The binder covered a surface of cytidine deaminase from Dokdonella made of several loops and short stretches of helix, where aromatic side chains lay among exposed backbone groups and a few charged residues.

Target sequence: MNANTTRVAVEQAYPGLVAAAEAAMSRAHAPHSQFRVGAALLFDDGRGDRFVPGCNVESDVYGLTICAERNAVFAAVAQGRGHPLAIAVIADTDEPVAPCGACRQWLHECDVERRLRVFLLTRRSDAVRECGTDELLPEAFALDAQARAARNPWR

Starting binder sequence: GEAERRLRRILEHAREALEEIRELRDNGDDSPFVRRIIAELEAQIAYIEDLLENGASDREKNAAIYNAIQLMHEAEWVSGVVMVIKPV

Predicted structure:
């Protein structure tokens, strides 16, 4: 965990990443919560734009609601992307908010090389929570670590 | 106000979701994932009850609604897809 990470530092290290997440947040469809979340995955795989965005999309049927992080992951899979390098997640909150359990599982699964950097941000301050997927989901479920790596769709 | 009405509606649905997933656990699906969702729903319900009793800003209410929706989504998804593929 890196308690000294700031939004400015993330923007300098990963130009455009936070802006992509923020633009995605502005597009969120949240009629029930009126709470918008944006995410952006960063790639350097030569297979498309550097960023794959996602925003939360709420349905009248709870099981059909998809969070920003999962929307970004699913879009990246549909685009045939490689391994993501980083994800920024931003919401209009006082403190950075952690992904839900489902999002933690998906981020952990796409983090095959254990190097995915997760940046949790807020629009209301320069505060950032930087963490790894193991920190977000300790003792993550996996059938077999080697078999999981071989079958992971993020190839 | 509107945010409070939405929050009360979500609380009612969250309580229903909690009962549904508790039945799943009681009927034999007692995985770490199911246990985590139950614990998170219980905590979120208690938090919402506190917000309604002690007052909260609209932003706080909206965030609580968002969190409850994510938990109810996970509860529905887990209850419909609880199979774990085990290595042979």

The binder's third helix ran from the target's Ser33 and Phe35 past Tyr62 to Arg70 and the Cys100–Ala102 segment. Its first helix reached the target's His32, Gln34 and Tyr62. Each variant was compared with the template, meaning the best design up to that point. All structures and binding outcomes here came from computation, and none was measured.

## Variant 1: I85V

The binder's Ile85, in the C-terminal loop, had no steady target contact. Shortening it to valine was predicted to leave binding about the same, and the template stayed. Val85 packed on the target's His32 and Tyr62 and formed a backbone-to-backbone hydrogen bond with Asp60, but these contacts brought no evident gain.

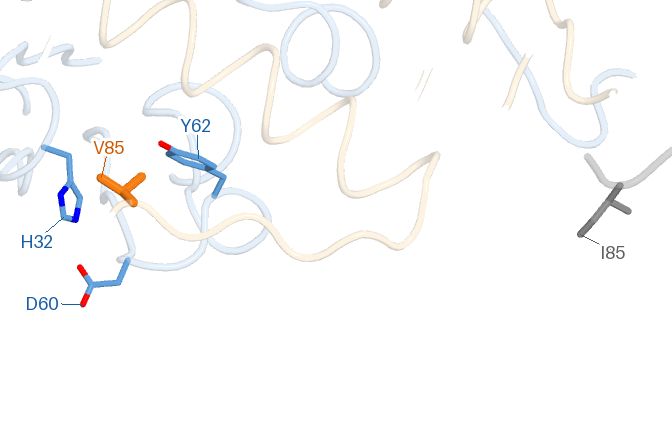
I85V near the target's His32, Asp60 and Tyr62, with the old binder laid onto the new pose, the old side chain gray, the new one orange and target residues blue. Only one of the repeated predictions is pictured each time, with dashes for its possible hydrogen bonds; the discussion ignores those that don't recur across predictions.

## Variant 2: E2I

Glu2, in the binder's first helix, only grazed the target's Gln34. With isoleucine there, predicted binding hardly changed, so the replacement was dropped. Ile2 found no steady partner, and the binder's Arg6 lost its hydrogen bond to the target's His32 backbone, apparently at little cost.

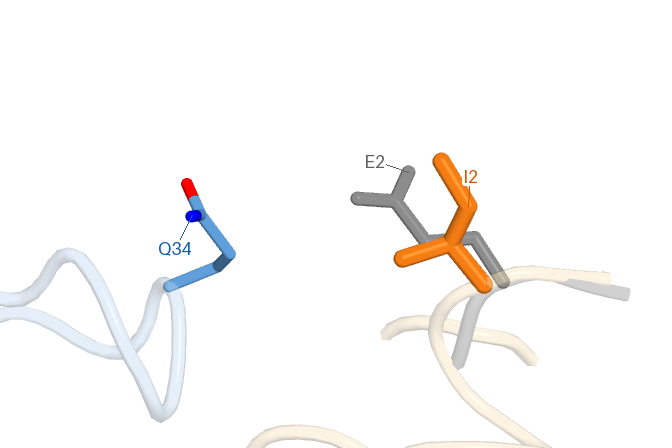
E2I beside the target's Gln34.

## Variant 3: V84A

The binder's loop residue Val84 made no steady contact with the target. Trimming it to alanine was predicted to weaken binding, and the template was kept. The variant could not be placed confidently on the target. Valine may have helped support the loop, but the contacts did not explain the loss.

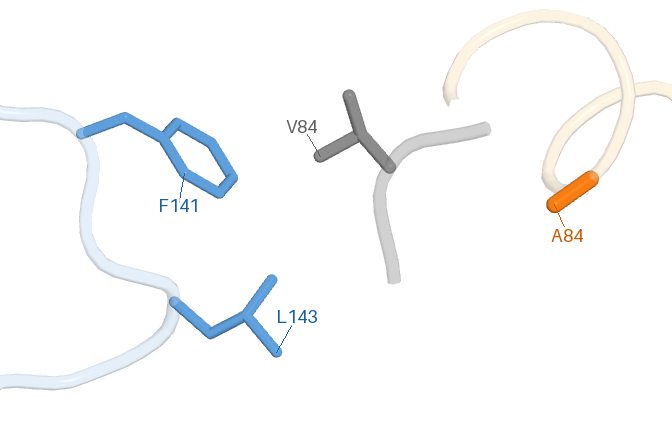
V84A with the target's Phe141 and Leu143, the variant laid onto the earlier design's pose.

## Variant 4: H73M

His73, in the binder's third helix, packed on the target's Gly63 and Arg70 and hydrogen-bonded to Arg70 and to the backbone of Tyr62, Gly63 and Thr65. Methionine was predicted to strengthen binding greatly, and this variant became the template.

Met73 kept the packing without those hydrogen bonds, and the binder's Glu74 also lost its bond to the target's Gly101 backbone. A flexible, nonpolar side chain probably fitted this site better than a rigid, polar ring. Buried polar groups must give up water, and their hydrogen bonds do not always repay that cost.

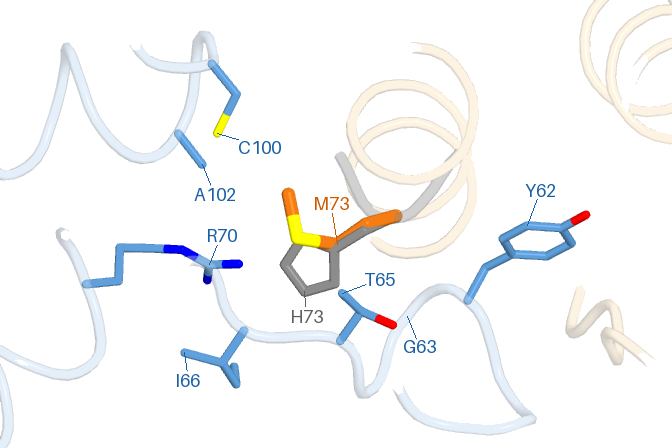
H73M among the target's Tyr62, Gly63, Thr65, Ile66, Arg70, Cys100 and Ala102.

## Variant 5: E76S

Glu76, in the binder's third helix, packed on the target's Gly63 and hydrogen-bonded to its backbone. Serine made little difference to predicted binding and was not adopted at this point. Ser76 retained the hydrogen bond without the packing, suggesting that glutamate's length and charge were dispensable.

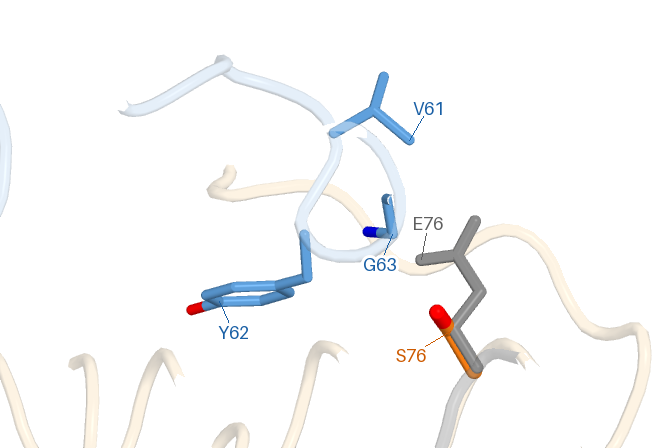
E76S near the target's Val61, Tyr62 and Gly63.

## Variant 6: A63V/Q70A/E74S

Along the binder's third helix, Ala63 packed on the target's Phe35, Gln70 on Cys100, and Glu74 on Gly101 and Ala102, with a hydrogen bond to the Ala102 backbone. Together the replacements were predicted to weaken binding and were discarded.

Val63 and Ala70 kept their partners, whereas Ser74 scarcely reached the target's Ala102. Losing glutamate's hold on the backbone was a plausible cause, though the other replacements could also have contributed.

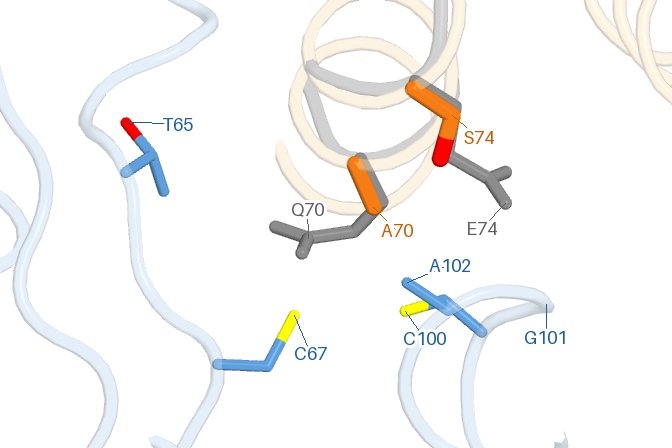
Q70A and E74S with the target's Thr65, Cys67, Cys100, Gly101 and Ala102.

## Variant 7: H13D/E76S/I85V

His13, in the binder's first helix, packed on and hydrogen-bonded to the target's Tyr62, while Glu76 contacted Gly63. In this template, the binder's Ile85 already packed on the target's His32, Asp60 and Tyr62 and paired with the Asp60 backbone. The combination was predicted to strengthen binding, and all three replacements were carried forward.

Asp13 and Val85 kept their predecessors' contacts, while Ser76 only brushed the target's Gly63. The binder's Arg6 gained a hydrogen bond to the target's Ser33 backbone, and its Asn62 packed on Gln34. Aspartate may have been a better acceptor for the tyrosine hydroxyl. The other replacements had been neutral singly, but H13D was never isolated, so the gain belonged to the set.

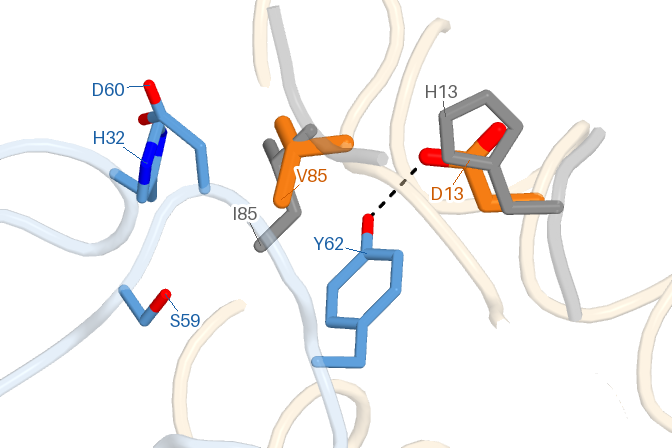
I85V and H13D with the target's His32, Ser59, Asp60 and Tyr62.

## Variant 8: N67M

Asn67, in the binder's third helix, had no steady target partner. Methionine left predicted binding essentially level, and the template stood. Met67 just reached the target's Val97, and the binder's Arg59 formed a salt bridge with Asp94. Both contacts may have been too peripheral to matter.

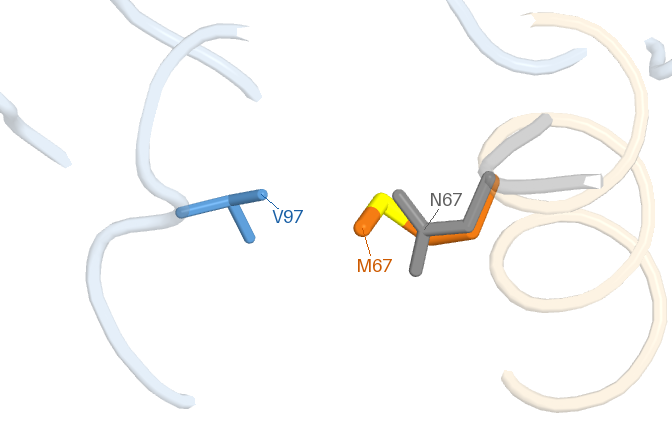
N67M beside the target's Val97.

## Variant 9: R6K/V84L

The binder's Arg6 hydrogen-bonded to the backbone of the target's His32 and Ser33 and packed on Gln34. Its Val84 lay in faint contact with the target's Asp60, Val61 and Tyr62. This pair was predicted to weaken binding and was set aside.

Lys6 bonded only to the target's Pro31 backbone, and Leu84 packed on Val61. The binder's Asn62 left Gln34, while its Arg59 gained a salt bridge with Asp94. Lysine perhaps could not reproduce arginine's broad contact with the loop, although a disturbance at position 84 was also possible.

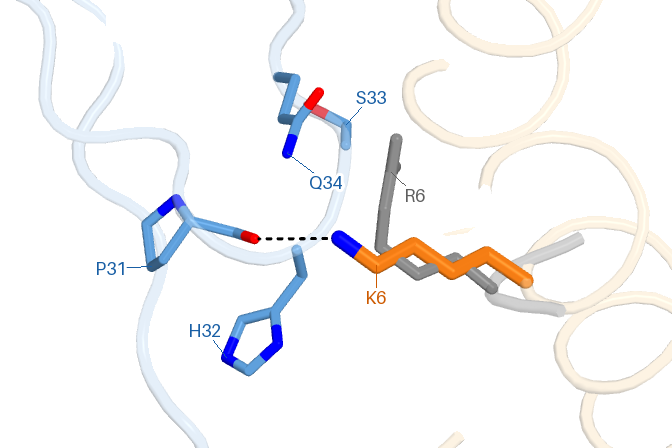
R6K with the target's Pro31, His32, Ser33 and Gln34.

## Variant 10: R59D/V85F

Arg59, in the binder's third helix, packed against the target's Arg124 despite their like charges. The binder's Val85 sat on the target's His32, Asp60 and Tyr62. Weaker binding was predicted for the double replacement, which was not kept.

Asp59 made a salt bridge with the target's Arg124. Phe85 retained valine's contacts and added Ser59, the binder's Val84 packed on Val61, and its Asn62 lost Gln34. The bulky ring may have strained the loop's fit, but neither replacement was tested alone.

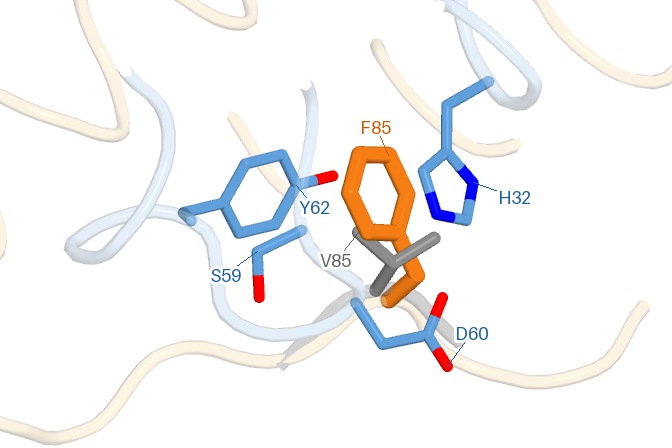
V85F with the target's His32, Ser59, Asp60 and Tyr62.

## Variant 11: R59P/N67M/V78A

Of these third-helix binder residues, only Arg59 had a steady target contact, with Arg124. The three replacements were predicted to have little net effect on binding, leaving the template in place. Pro59 hardly touched the target's Arg124, Met67 packed on Val97, and Ala78 remained without a partner. Removing the like-charge pairing brought no evident benefit in this combination.

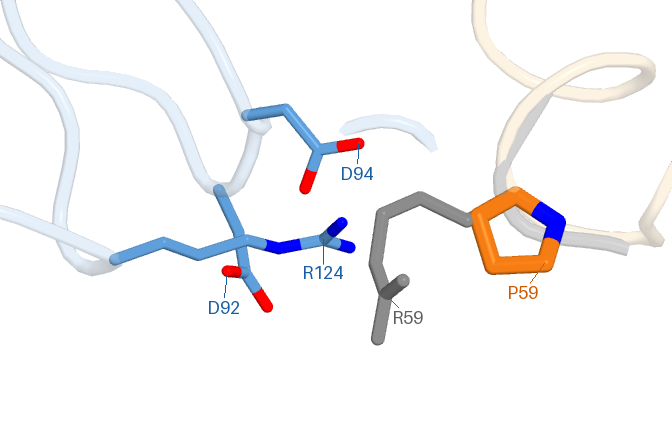
R59P near the target's Asp92, Asp94 and Arg124.

## Variant 12: E2T

The binder's Glu2 still made only glancing contact with the target's Gln34. Threonine was predicted neither to strengthen nor to weaken binding appreciably, and was not retained. Like isoleucine earlier, it made no steady contact, so there was probably little to lose or gain in the exchange.

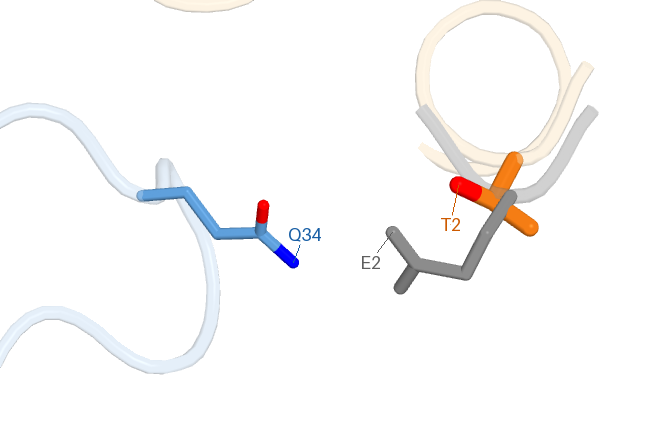
E2T beside the target's Gln34.

## Variant 13: R6M/D13W/M73Q

The binder's Arg6 held the target's His32–Gln34 loop, Asp13 engaged Tyr62, and Met73 packed on Gly63 and Arg70. Replacing all three was predicted to weaken binding sharply, and the template was unchanged.

Met6 shifted to the target's Tyr62, and Trp13 had no steady contact. Gln73 packed on the target's Thr65, Ile66 and Arg70 and hydrogen-bonded to Arg70 and the Cys67 backbone. The binder's Ile10 lost Tyr62, its Ile69 lost His32, and its Trp77 lost a hydrogen bond to the Gly63 backbone, while its Arg36 and Arg59 found new partners. This rearrangement prevented blaming one replacement, though the result was consistent with polarity being unfavorable at position 73.

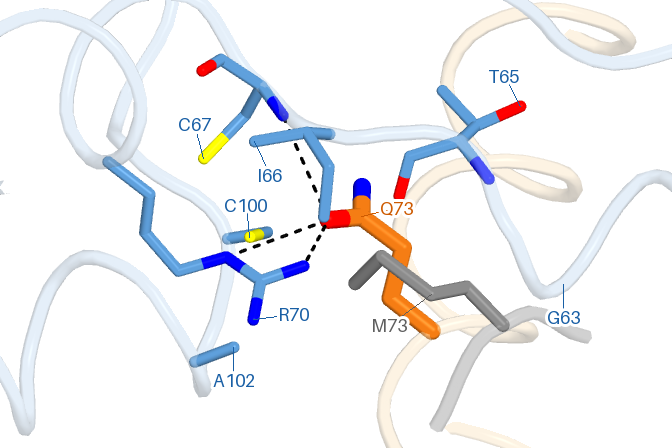
M73Q with the target's Gly63, Thr65, Ile66, Cys67, Arg70, Cys100 and Ala102.

## Variant 14: D13Y/Y66Q/M72D

The binder's Asp13 and Met72 both contacted the target's Tyr62, and its Tyr66 packed on Phe35, Val37 and Asn56. A large loss of binding was predicted, and the variant was dropped. No reliable pose emerged. Removing the aromatic ring from a largely hydrophobic patch and putting a charge in methionine's place could each have been costly, as could the added bulk at position 13.

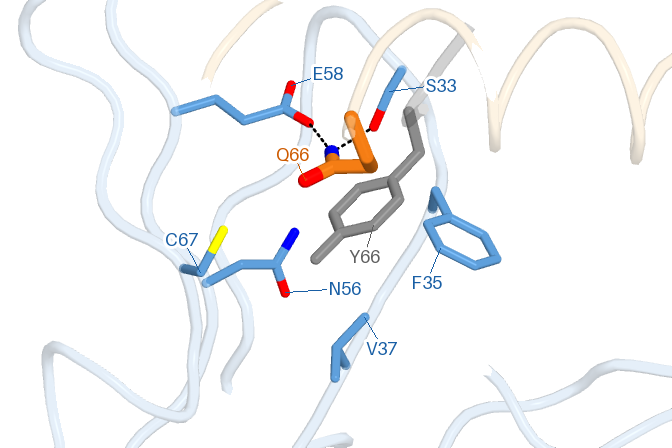
Y66Q with the target's Ser33, Phe35, Val37, Asn56, Glu58 and Cys67.

## Variant 15: D13Y/A63L/E74D

The binder's Asp13 hydrogen-bonded to the target's Tyr62, Ala63 packed on Phe35, and Glu74 packed on Gly101 and bonded to the Ala102 backbone. These replacements were predicted to weaken binding substantially and were not carried forward.

Tyr13 packed on the target's Tyr62 without the hydrogen bond, and Leu63 stayed on Phe35. Asp74 packed along Cys100–Ala102 and bonded to the Gly101 and Ala102 backbone. Elsewhere, the binder's Tyr66 lost Asn56, its Arg6 and Asn62 loosened from the Ser33–Gln34 loop, and its Arg36 approached the like-charged Arg104. Larger residues at positions 13 and 63 may have shifted the helices.

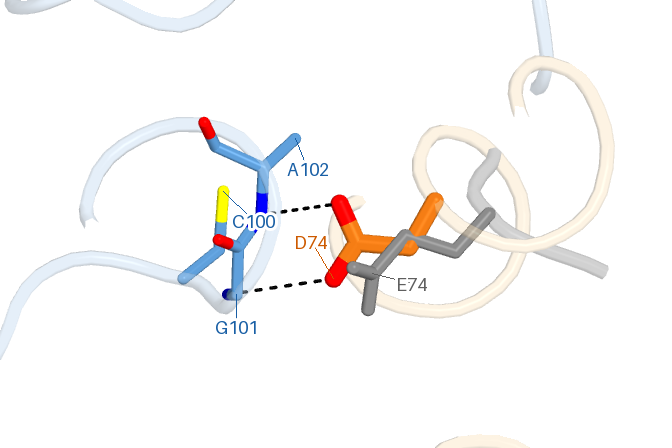
E74D with the target's Cys100, Gly101 and Ala102.

## Variant 16: E2Y/V85I

The binder's Glu2 grazed the target's Gln34, while Val85 packed on His32, Asp60 and Tyr62 and paired with the Asp60 backbone. The two replacements were predicted to strengthen binding, giving a new template.

Tyr2 packed on the target's Gln34 and hydrogen-bonded to the Pro31 and His32 backbone. The binder's Arg6 exchanged its earlier loop contacts for a hydrogen bond to His32 itself. Ile85 matched valine's contacts. Tyrosine's reach and hydroxyl, which isoleucine and threonine could not offer together, were the likelier source of the gain, although E2Y was not isolated.

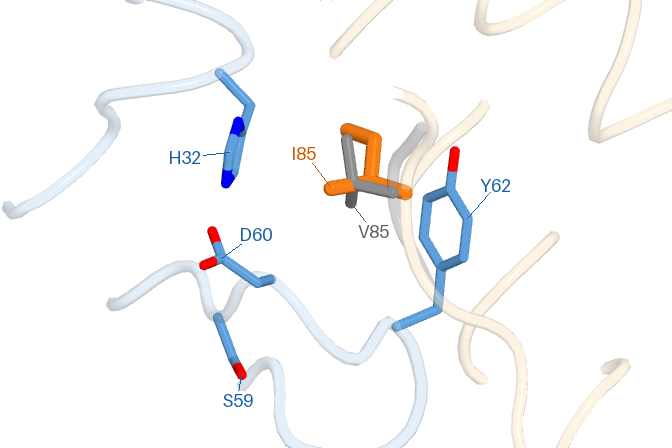
V85I with the target's His32, Ser59, Asp60 and Tyr62.

## Variant 17: I65H/I85F

Ile65, in the binder's third helix, packed on the target's Ser33, and Ile85 on His32, Asp60 and Tyr62. The pair was predicted to weaken binding severely, so the template remained.

His65 added contact with the target's His32, and Phe85 with Ser59. The binder's Tyr2 lost its hydrogen bonds and packing, although its Arg6 regained the His32 backbone. The new rings may have crowded His32 and displaced Tyr2.

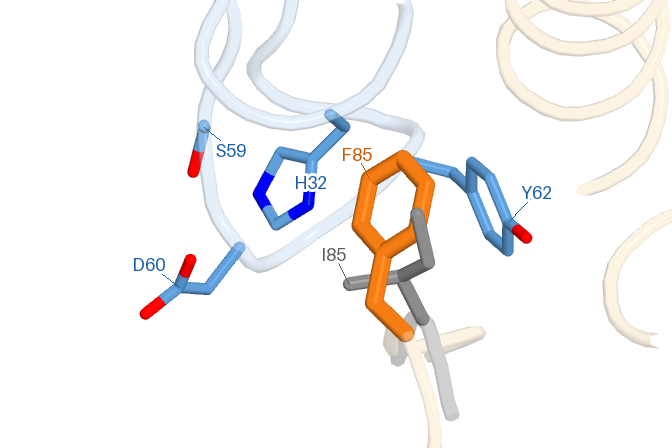
I85F with the target's His32, Ser59, Asp60 and Tyr62.

## The final design and the target's preferences

Variant 16 was the best overall, differing from the start by E2Y/H13D/H73M/E76S. Its interface was modelled with confidence, and its predicted binding was far stronger than the starting design's.

Final binder sequence: GYAERRLRRILEDAREALEEIRELRDNGDDSPFVRRIIAELEAQIAYIEDLLENGASDREKNAAIYNAIQLMMEASWVSGVVMVIKPV

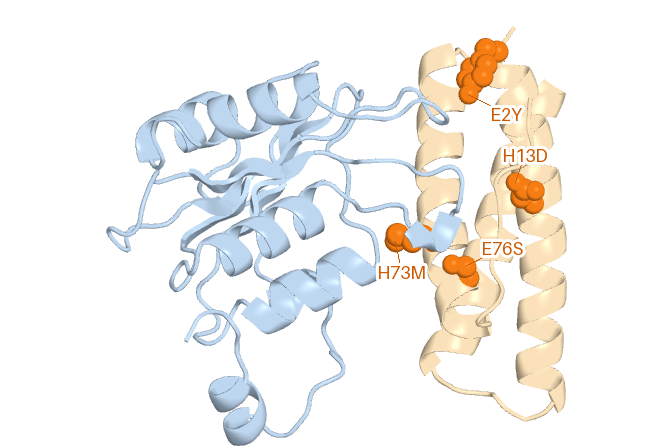
The whole final complex, with the target pale blue, the binder pale orange and side chains that differ from the start as orange spheres.

The predictions most clearly favored methionine over histidine at binder position 73, against the target's Arg70. They also favored designs that surrounded the target's Tyr62 with the binder's nonpolar Ile10, Ile69, Met72, Met83 and Ile85, and with a small hydrogen-bond acceptor, Asp13. In the best design, the binder's aromatic Tyr66 covered the target's Phe35, Val37 and Asn56, with the small Ala63 alongside. Long side chains capable of hydrogen bonding served the exposed loops and backbone: the binder's Tyr2 and Arg6 at the target's Pro31–Gln34, Glu74 at Ala102, and Trp77 at Gly63.

Binder positions 59, 67, 76 and 78 tolerated some change, and position 85 accepted valine or isoleucine. The predictions disfavored alanine at position 84. On the weaker evidence of combined replacements, they also argued against large aromatics at 13 or 85, added bulk at 63, histidine at 65, shortening Glu74, replacing Arg6, and polar replacements at 66, 72 or 73. Throughout, a good fit appeared to matter more than extra hydrogen bonds or salt bridges.